Editing a Minibinder Against a Ribonuclease P Protein, Round by Round

The target is the ribonuclease P protein component from a Candidatus Falkowbacteria bacterium, possibly a single domain of it.

Target sequence: MLRKENRIGLNKEFDRAFKLGQSFYGKILGIKCVPNNNDKNRFGILINTKVSKKAVVRNKIRREIREIIKARLESLKTGNDFVVIVFPLILDKNIQEIASEIDYALKRLRVVK

Starting design, a 63-residue minibinder: MTPEEQHQADMAIGAFMARPSEEISLERLQKAAALFRKHEQEEPGIAFGQMAALIEEEIRRQQ

Structure prediction before any mutation:
Amino acid sequence: MLRKENRIGLNKEFDRAFKLGQSFYGKILGIKCVPNNNDKNRFGILINTKVSKKAVVRNKIRREIREIIKARLESLKTGNDFVVIVFPLILDKNIQEIASEIDYALKRLRVVK
Amino acid sequence: MTPEEQHQADMAIGAFMARPSEEISLERLQKAAALFRKHEQEEPGIAFGQMAALIEEEIRRQQ
Repeated sequence: MLRKENRIGLNKEFDRAFKLGQSFYGKILGIKCVPNNNDKNRFGILINTKVSKKAVVRNKIRREIREIIKARLESLKTGNDFVVIVFPLILDKNIQEIASEIDYALKRLRVVK
Repeated sequence: MTPEEQHQADMAIGAFMARPSEEISLERLQKAAALFRKHEQEEPGIAFGQMAALIEEEIRRQQ
């Protein structure tokens, strides 16, 4: 699980990422990335209830994405806020496929060391 | 897509994905769906098509 220092906690911080950040949008997820003024990366995960009305499904996807991110924290350049935006087609994908999409998105955003 | 349209798309994704849809006016939902449908054949068109479908479902729910 990501520690509190690596999580975005305020709606205002989410709004800032969407207003100012650079974007990568793939088939099953997108990622917004915006520089912060800190020495740590922070992450937020957005899954609208229209993607799945079942809370257990949404929470499973959040947990999977957080574990994928946790495994990669040390390989990422620091100082960015990231927002992972989940699209409905994620429901057809396993954890390995989700991880591959996240890796591709992070490389395209040029945030990998 | 123009830089202004790209910015509007990013803002619409943020508003719809991060907030309860009941807090978004019907007019804003209609404008967002139209924008995403206009650009769904471009990259990242599959994402925009998915967003349009979600927003259109919410529009129908409100009516």

Every structure here was modelled and every effect on binding was computed from those modelled interfaces; nothing was measured.

The first round made four edits to the starting design, which served as the first reference: H7L, D10Q and I13F in the binder's first helix, and A47L in its third. Together they were predicted to diminish binding by a large margin, so the reference stayed as it was. In the reference, the binder's His7 lay against the target's Lys19, Ile13 sat against Phe18 and Tyr25, and Ala47 touched Phe87. Asp10 did the most polar work, with hydrogen bonds to Ser23 and Tyr25 and a salt bridge to Lys32. The variant gave no interface reliable enough to read, so its new contacts are unknown. One likely factor is charge: glutamine is neutral and cannot form a salt bridge with Lys32. The other three edits may have contributed as well.

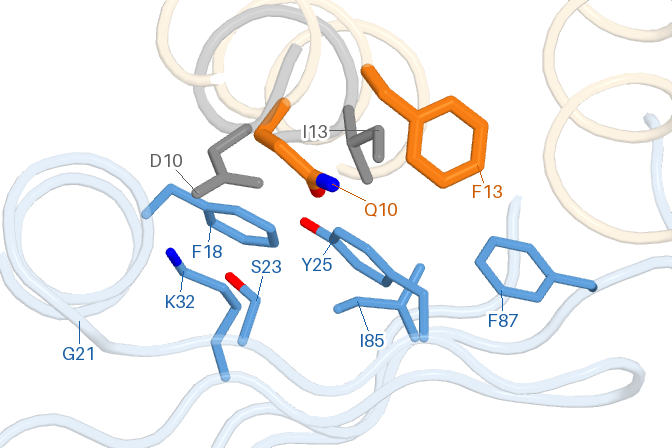
Close-up of D10Q and I13F, with the variant laid onto the earlier design's pose: old side chains gray, new ones orange, and target residues including Phe18, Ser23, Tyr25 and Lys32 blue. Each close-up shows one of several predicted models, with close polar atoms joined by dashes; the text goes by what most predictions agree on, which may be fewer bonds.

The second round combined A18M, near the end of helix 1, with S21A in the following loop, R28T in helix 2 and I46V at the start of helix 3. The result was a better predicted binder, and all four edits were carried into the new reference. Ala18 had reached only the target's Leu46. Met18 also met Asn11, Phe14 and Phe18, probably because its longer, nonpolar side chain can cover more of this largely greasy patch. The other sites changed little: residue 21 still only grazed Lys50, residue 28 had no steady contact before or after, and Val46 kept the contact with Lys27 that Ile46 had made. The contacts therefore point to A18M, though no variant tested it alone.

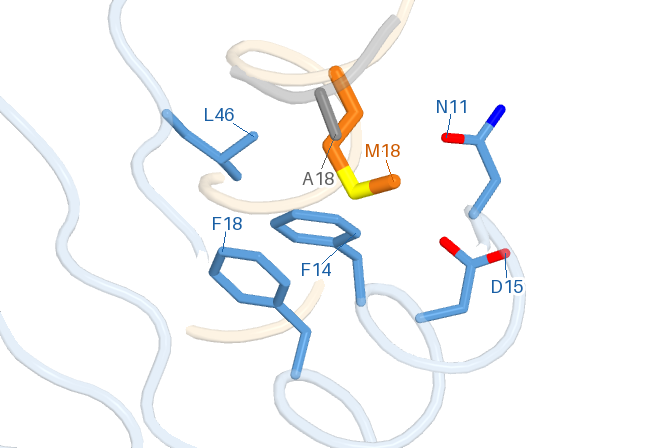
Close-up of A18M beside the target's Asn11, Phe14, Asp15, Phe18 and Leu46.

Round three paired M11Q in helix 1 with F48L in helix 3. The modelled interaction became much weaker, and neither edit was kept. Met11 had rested along the target's Lys19, whereas Gln11 made only slight contact with Phe18 and Lys19. Phe48 had lain against Tyr25, and Leu48 held no steady contact at all. Ile13, though unedited, also lost its contact with Phe18. A plausible reading is that leucine, being smaller and not aromatic, could not replace the phenylalanine beside Tyr25, but the round does not separate the two edits.

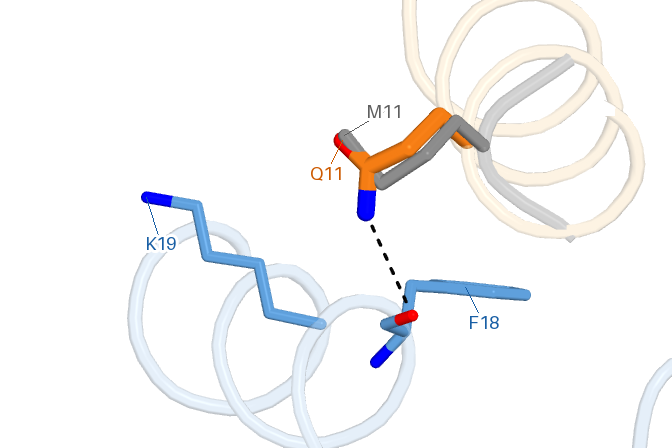
Close-up of M11Q beside the target's Phe18 and Lys19.

Round four tried Q50K and M51I, neighbors in helix 3. This pair was a far poorer predicted binder, and the reference was unchanged. Gln50 had used its side chain to hydrogen-bond to the backbone of the target's Lys27 and Leu89, while also resting on Pro88 and Leu89. Lys50 kept only a faint touch on Leu89. Ile51 held on to Phe87 and added Tyr25. Some contacts appeared elsewhere, including a salt bridge from the binder's Glu43 to Arg108, while Pro44 lost Tyr25 and Val46 lost Lys27. The clearest loss was at position 50, where a positive charge may be unwelcome so close to the target's Lys27.

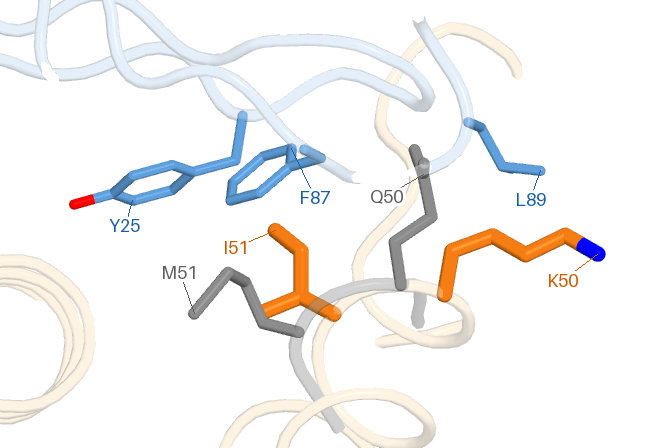
Close-up of Q50K and M51I, with the old binder laid onto the new pose, beside the target's Tyr25, Phe87 and Leu89.

Round five made R19E, in the loop after helix 1, and Q50E. Binding was predicted to drop sharply, and both edits were set aside. Arg19 had no steady contact in the reference, so the known interactions at stake were those of Gln50 with Lys27, Pro88 and Leu89. The model offered no dependable pose for the variant, so how Glu50 would sit cannot be said. Perhaps a charged acid is a poor substitute for a neutral amide at this spot, but R19E was changed at the same time.

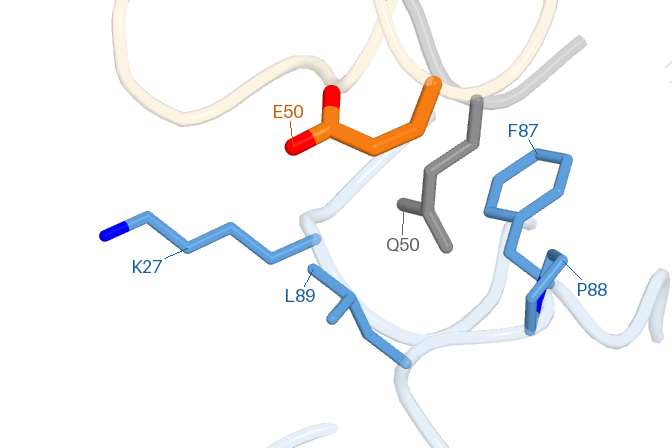
Close-up of Q50E, with the variant laid onto the earlier design's pose, beside the target's Lys27, Phe87, Pro88 and Leu89.

Round six brought together D10E in helix 1, Q30E and A33L in helix 2, and A47V in helix 3. The modelled interaction was again much weaker, and the reference held. Glu10 kept the hydrogen bond to Ser23, the salt bridge to Lys32 and the contact with Tyr25, but lost its hydrogen bond to Tyr25. Positions 30 and 33 faced no target residue steadily in either design, and Val47 still touched Phe87. Contacts also disappeared at unedited positions: Ile13 with Phe18, Phe48 with Tyr25, and Gln50 with Pro88. Glutamate carries the same charge as aspartate but is longer, which may have disturbed the fit here. With four edits, that remains a guess.

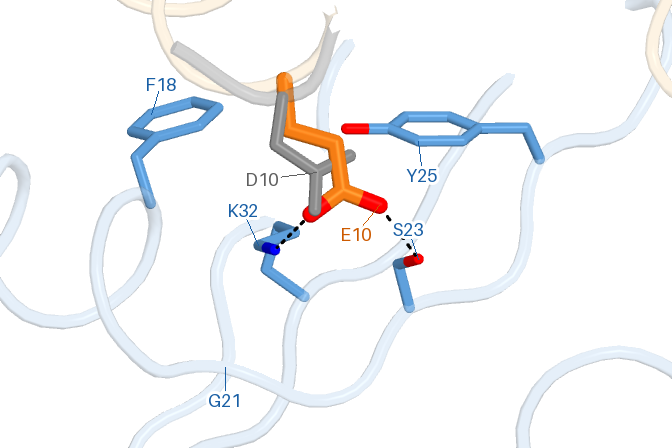
Close-up of D10E beside the target's Phe18, Gly21, Ser23, Tyr25 and Lys32.

Round seven joined A47L and L54V, both in helix 3. It was a far poorer predicted binder, and neither edit went forward. Ala47 had made a small contact with Phe87, while Leu54 had covered Lys50 and Pro88. No trustworthy interface came out for the variant, so the contacts cannot explain the drop. The two edits pull in opposite directions on size, one adding bulk and the other removing it, and either might matter.

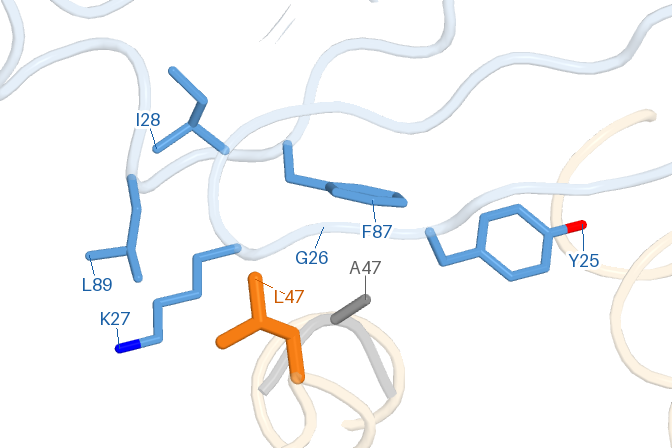
Close-up of A47L, with the variant laid onto the earlier design's pose, near the target's Tyr25, Lys27, Phe87 and Leu89.

Round eight tested M11F in helix 1 with R61A near the end of helix 3. The pair was predicted to diminish binding greatly, leaving the reference in place. Phe11 lost the contact that Met11 had made with Lys19. Residue 61 touched nothing steadily before or after. Nearby, His7 also came away from Lys19, Met18 from Asn11, and Pro44 from Tyr25, while Ile13 gained Ile85. The rigid aromatic ring was perhaps a worse match than flexible methionine for the long Lys19 side chain.

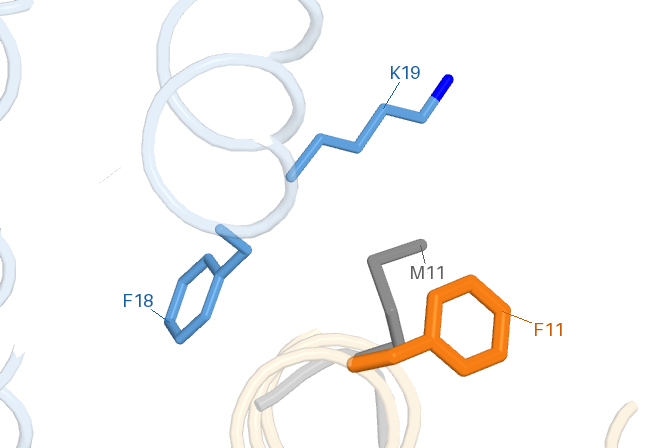
Close-up of M11F beside the target's Phe18 and Lys19.

Round nine made four edits: I13P in helix 1, and A47V, Q50L and L54K in helix 3. The computed binding fell steeply, and none was adopted. All four positions touched the target in the reference: Ile13 at Phe18 and Tyr25, Ala47 at Phe87, Gln50 at Lys27, Pro88 and Leu89, and Leu54 at Lys50 and Pro88. The variant's pose was too uncertain to read. One probable problem is that L54K would place a positive charge where leucine had rested against the target's Lys50, but four simultaneous edits leave the cause open.

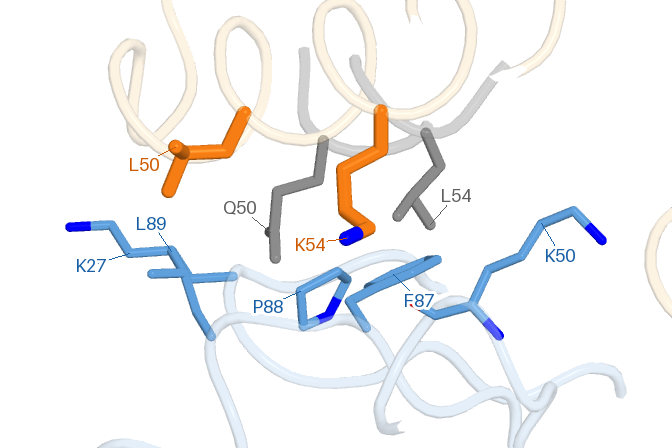
Close-up of L54K and Q50L, with the variant laid onto the earlier design's pose, near the target's Lys27, Lys50, Pro88 and Leu89.

Round ten changed two neighbors in helix 1, D10E and M11L. The outcome was a much weaker modelled interaction, and the reference did not move. Leu11 still lay against Lys19, as Met11 had. Glu10 again kept Ser23 and Lys32 but lost the hydrogen bond to Tyr25, and Phe48 lost its contact with the same tyrosine. The extra length of glutamate may again be to blame, though M11L cannot be cleared.

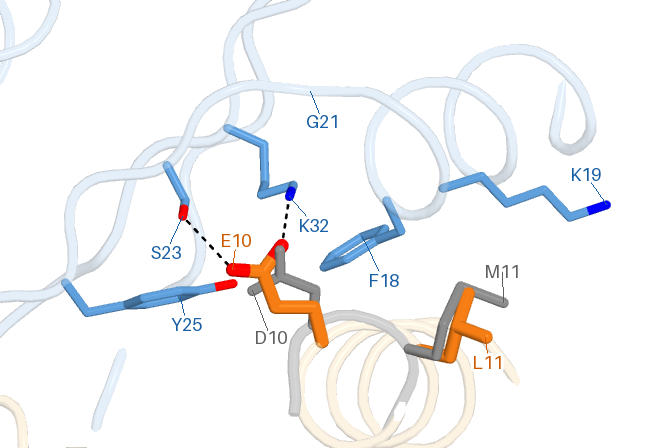
Close-up of D10E and M11L beside the target's Phe18, Lys19, Ser23, Tyr25 and Lys32.

Round eleven placed P44Y in the loop before helix 3 and V46P at that helix's start. The design became a far better predicted binder, and both edits joined the reference. Pro44 had touched only Tyr25. Tyr44 rested on Phe24 and Tyr25, and its side chain hydrogen-bonded to the backbone of Ser23. Pro46 kept the contact with Lys27, and Glu43 gained a salt bridge to Arg108. Tyrosine probably suits this spot because it offers both an aromatic face and a polar group. The new contacts favor P44Y as the main source, without excluding a part for V46P.

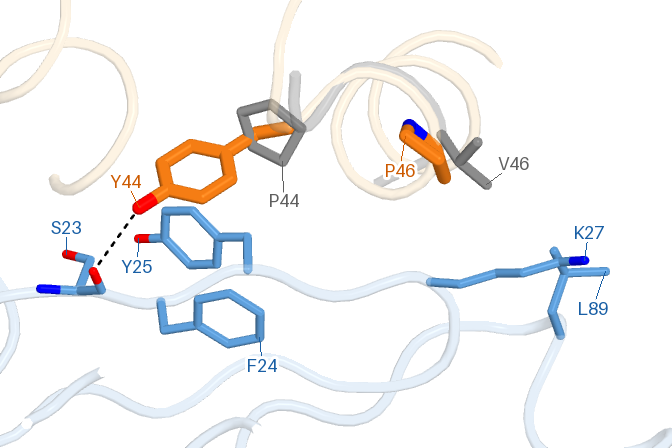
Close-up of P44Y and V46P beside the target's Ser23, Phe24, Tyr25, Lys27 and Leu89.

Round twelve combined G14S in helix 1 with Q50E in helix 3. Predicted binding was greatly diminished, and the reference was retained. Ser14 gained a contact with Phe18, which Gly14 had only brushed. Glu50 kept Leu89 but lost Pro88 and the hydrogen bonds to the backbone of Lys27 and Leu89. Tyr44 turned from the Ser23 backbone toward Tyr104, and the salt bridge from Glu43 to Arg108 vanished. As before, a negative charge seems a poor replacement for the neutral amide of Gln50.

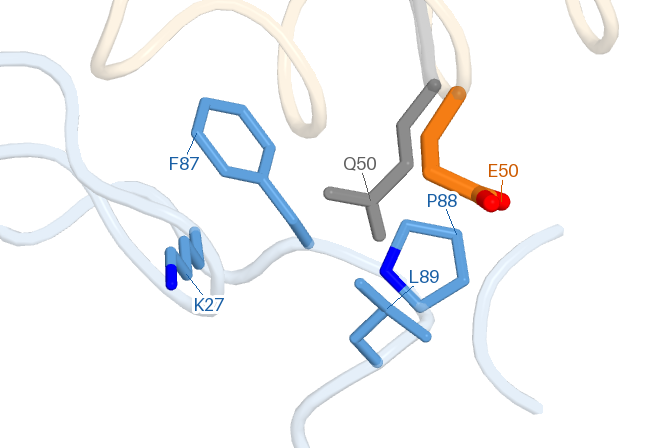
Close-up of Q50E beside the target's Lys27, Phe87, Pro88 and Leu89.

Round thirteen tried G14N in helix 1 and Y44F in the loop. This was a poorer predicted binder, though not drastically so, and neither edit was kept. Asn14 formed a hydrogen bond with Asp15 and lay against Phe18. Phe44 stayed on Phe24 and Tyr25 but lost the hydrogen bond to the Ser23 backbone, as expected for a ring without a hydroxyl. That loss may account for the decline, since position 14 gained contacts, but the edits were not separated.

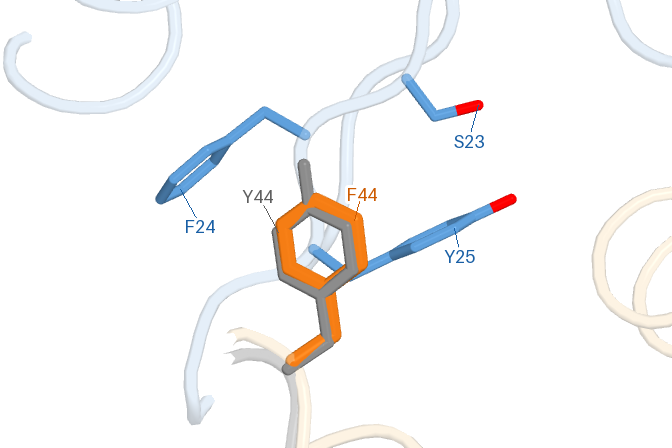
Close-up of Y44F beside the target's Ser23, Phe24 and Tyr25.

Round fourteen made A47L and E58K, both in helix 3. The modelled interaction weakened severely, and the reference stood. Leu47 touched Tyr25 as well as Phe87, so it gained contact. Glu58 had formed a salt bridge with the target's Lys50, and Lys58 had no steady partner. Phe16 lost its backbone hydrogen bond to Asn48, and Tyr44 lost its bond to the Ser23 backbone. Like charges repel, which probably explains why Lys58 did not settle near Lys50.

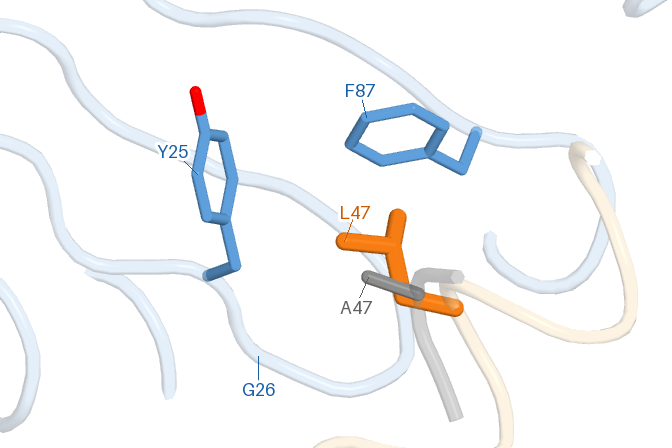
Close-up of A47L beside the target's Tyr25, Gly26 and Phe87.

Round fifteen paired A21S, which restored the starting residue in the loop, with E58R. The result was a poorer predicted binder by a moderate step, and the reference was unchanged. Ser21 merely skimmed Lys50, just as Ala21 had. Arg58 lost both the salt bridge and the packing against Lys50, and the binder's Arg61 now sat near Lys53, another positive charge. The likeliest reason is the reversal of charge at position 58.

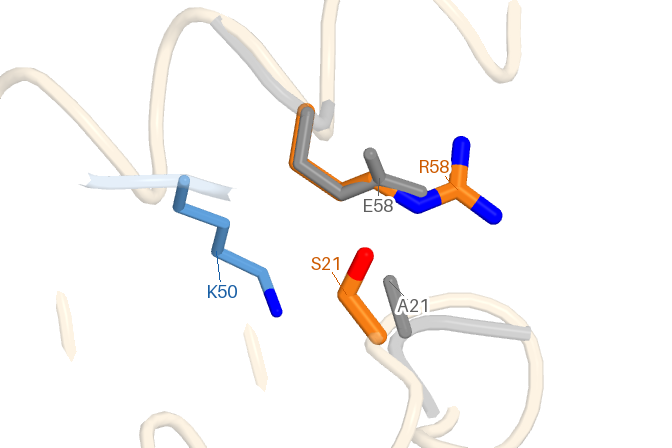
Close-up of E58R and A21S beside the target's Lys50.

Round sixteen made M17Y in helix 1 and G49R in helix 3. Binding was predicted to be boosted, and both edits were carried forward. Met17 had rested on Asn48 and Ile85, with a backbone hydrogen bond to Asn48. Tyr17 gave up that bond but kept both contacts, added Leu46, and used its side chain to hydrogen-bond to the backbone of Val86. Residue 49 met no target residue steadily before or after. Tyrosine may do well here because it joins a broad ring to a polar hydroxyl, but G49R was never tested separately.

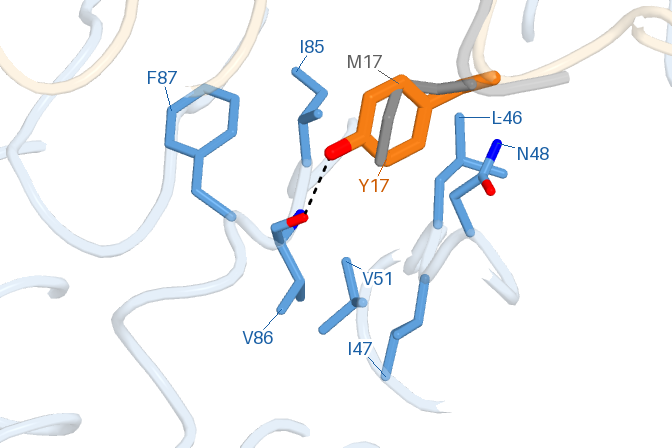
Close-up of M17Y beside the target's Leu46, Asn48, Ile85, Val86 and Phe87.

Round seventeen applied Y17L and M51R to this newest reference. The pair was a far poorer predicted binder, and neither edit was accepted. Leu17 regained the backbone hydrogen bond to Asn48 and touched Asn48, Lys50, Ile85 and Phe87, but lost Leu46 and the bond to Val86. Arg51 stayed on Phe87 and hydrogen-bonded to the backbone of Gly26 and Lys27. The whole binder shifted, however, and Asp10 lost its hydrogen bonds to Ser23 and Tyr25. Leucine's lack of a polar group may be part of the cause, but the shift blurs the contribution of each edit.

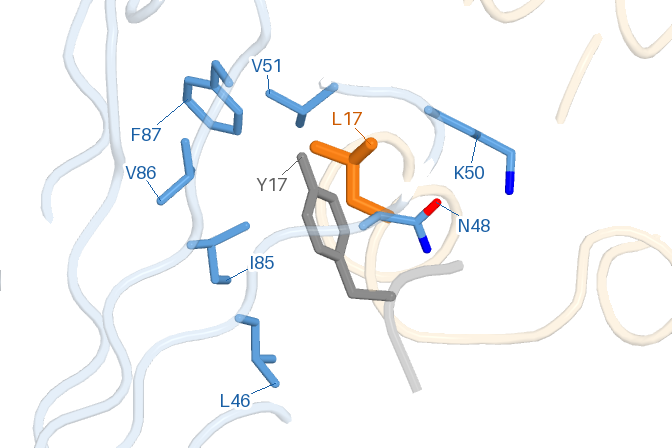
Close-up of Y17L beside the target's Leu46, Asn48, Lys50, Ile85, Val86 and Phe87.

The best design overall was therefore the one from round sixteen, predicted to bind far better than the start. It carries M17Y, A18M, S21A, R28T, P44Y, I46P and G49R.

Final design: MTPEEQHQADMAIGAFYMRPAEEISLETLQKAAALFRKHEQEEYGPAFRQMAALIEEEIRRQQ

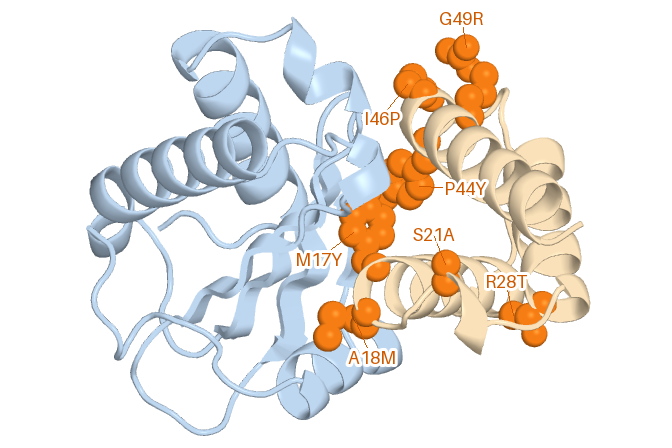
The whole final complex, with the target pale blue, the binder pale orange, and side chains that differ from the start shown as orange spheres.

The predictions favor a binder that pairs greasy and aromatic contacts with a few well-placed polar ones. At position 10 they favor aspartate, which reaches Ser23, Tyr25 and Lys32; glutamine and glutamate both fared much worse, always alongside other edits. At position 50 they favor glutamine, whose side chain bonds to the backbone of Lys27 and Leu89. Glutamate, lysine and leucine all came with large losses, again never alone. Positions 17 and 44 seem to want tyrosine, for ring contact plus a hydrogen bond to the target's backbone, and position 18 a long nonpolar side chain such as methionine. Position 58 calls for a negative charge facing Lys50, so lysine and arginine are best avoided there.

Other positions are less clearly understood. Methionine at 11, alanine at 47 and leucine at 54 outlasted every replacement tried, but always in mixed rounds, and at 47 larger side chains sometimes kept or gained contacts in designs that still scored poorly. Added contact is thus no guarantee of a better prediction. What the predictions favor is keeping the polar anchors intact while filling greasy gaps, and testing edits singly wherever the cause matters.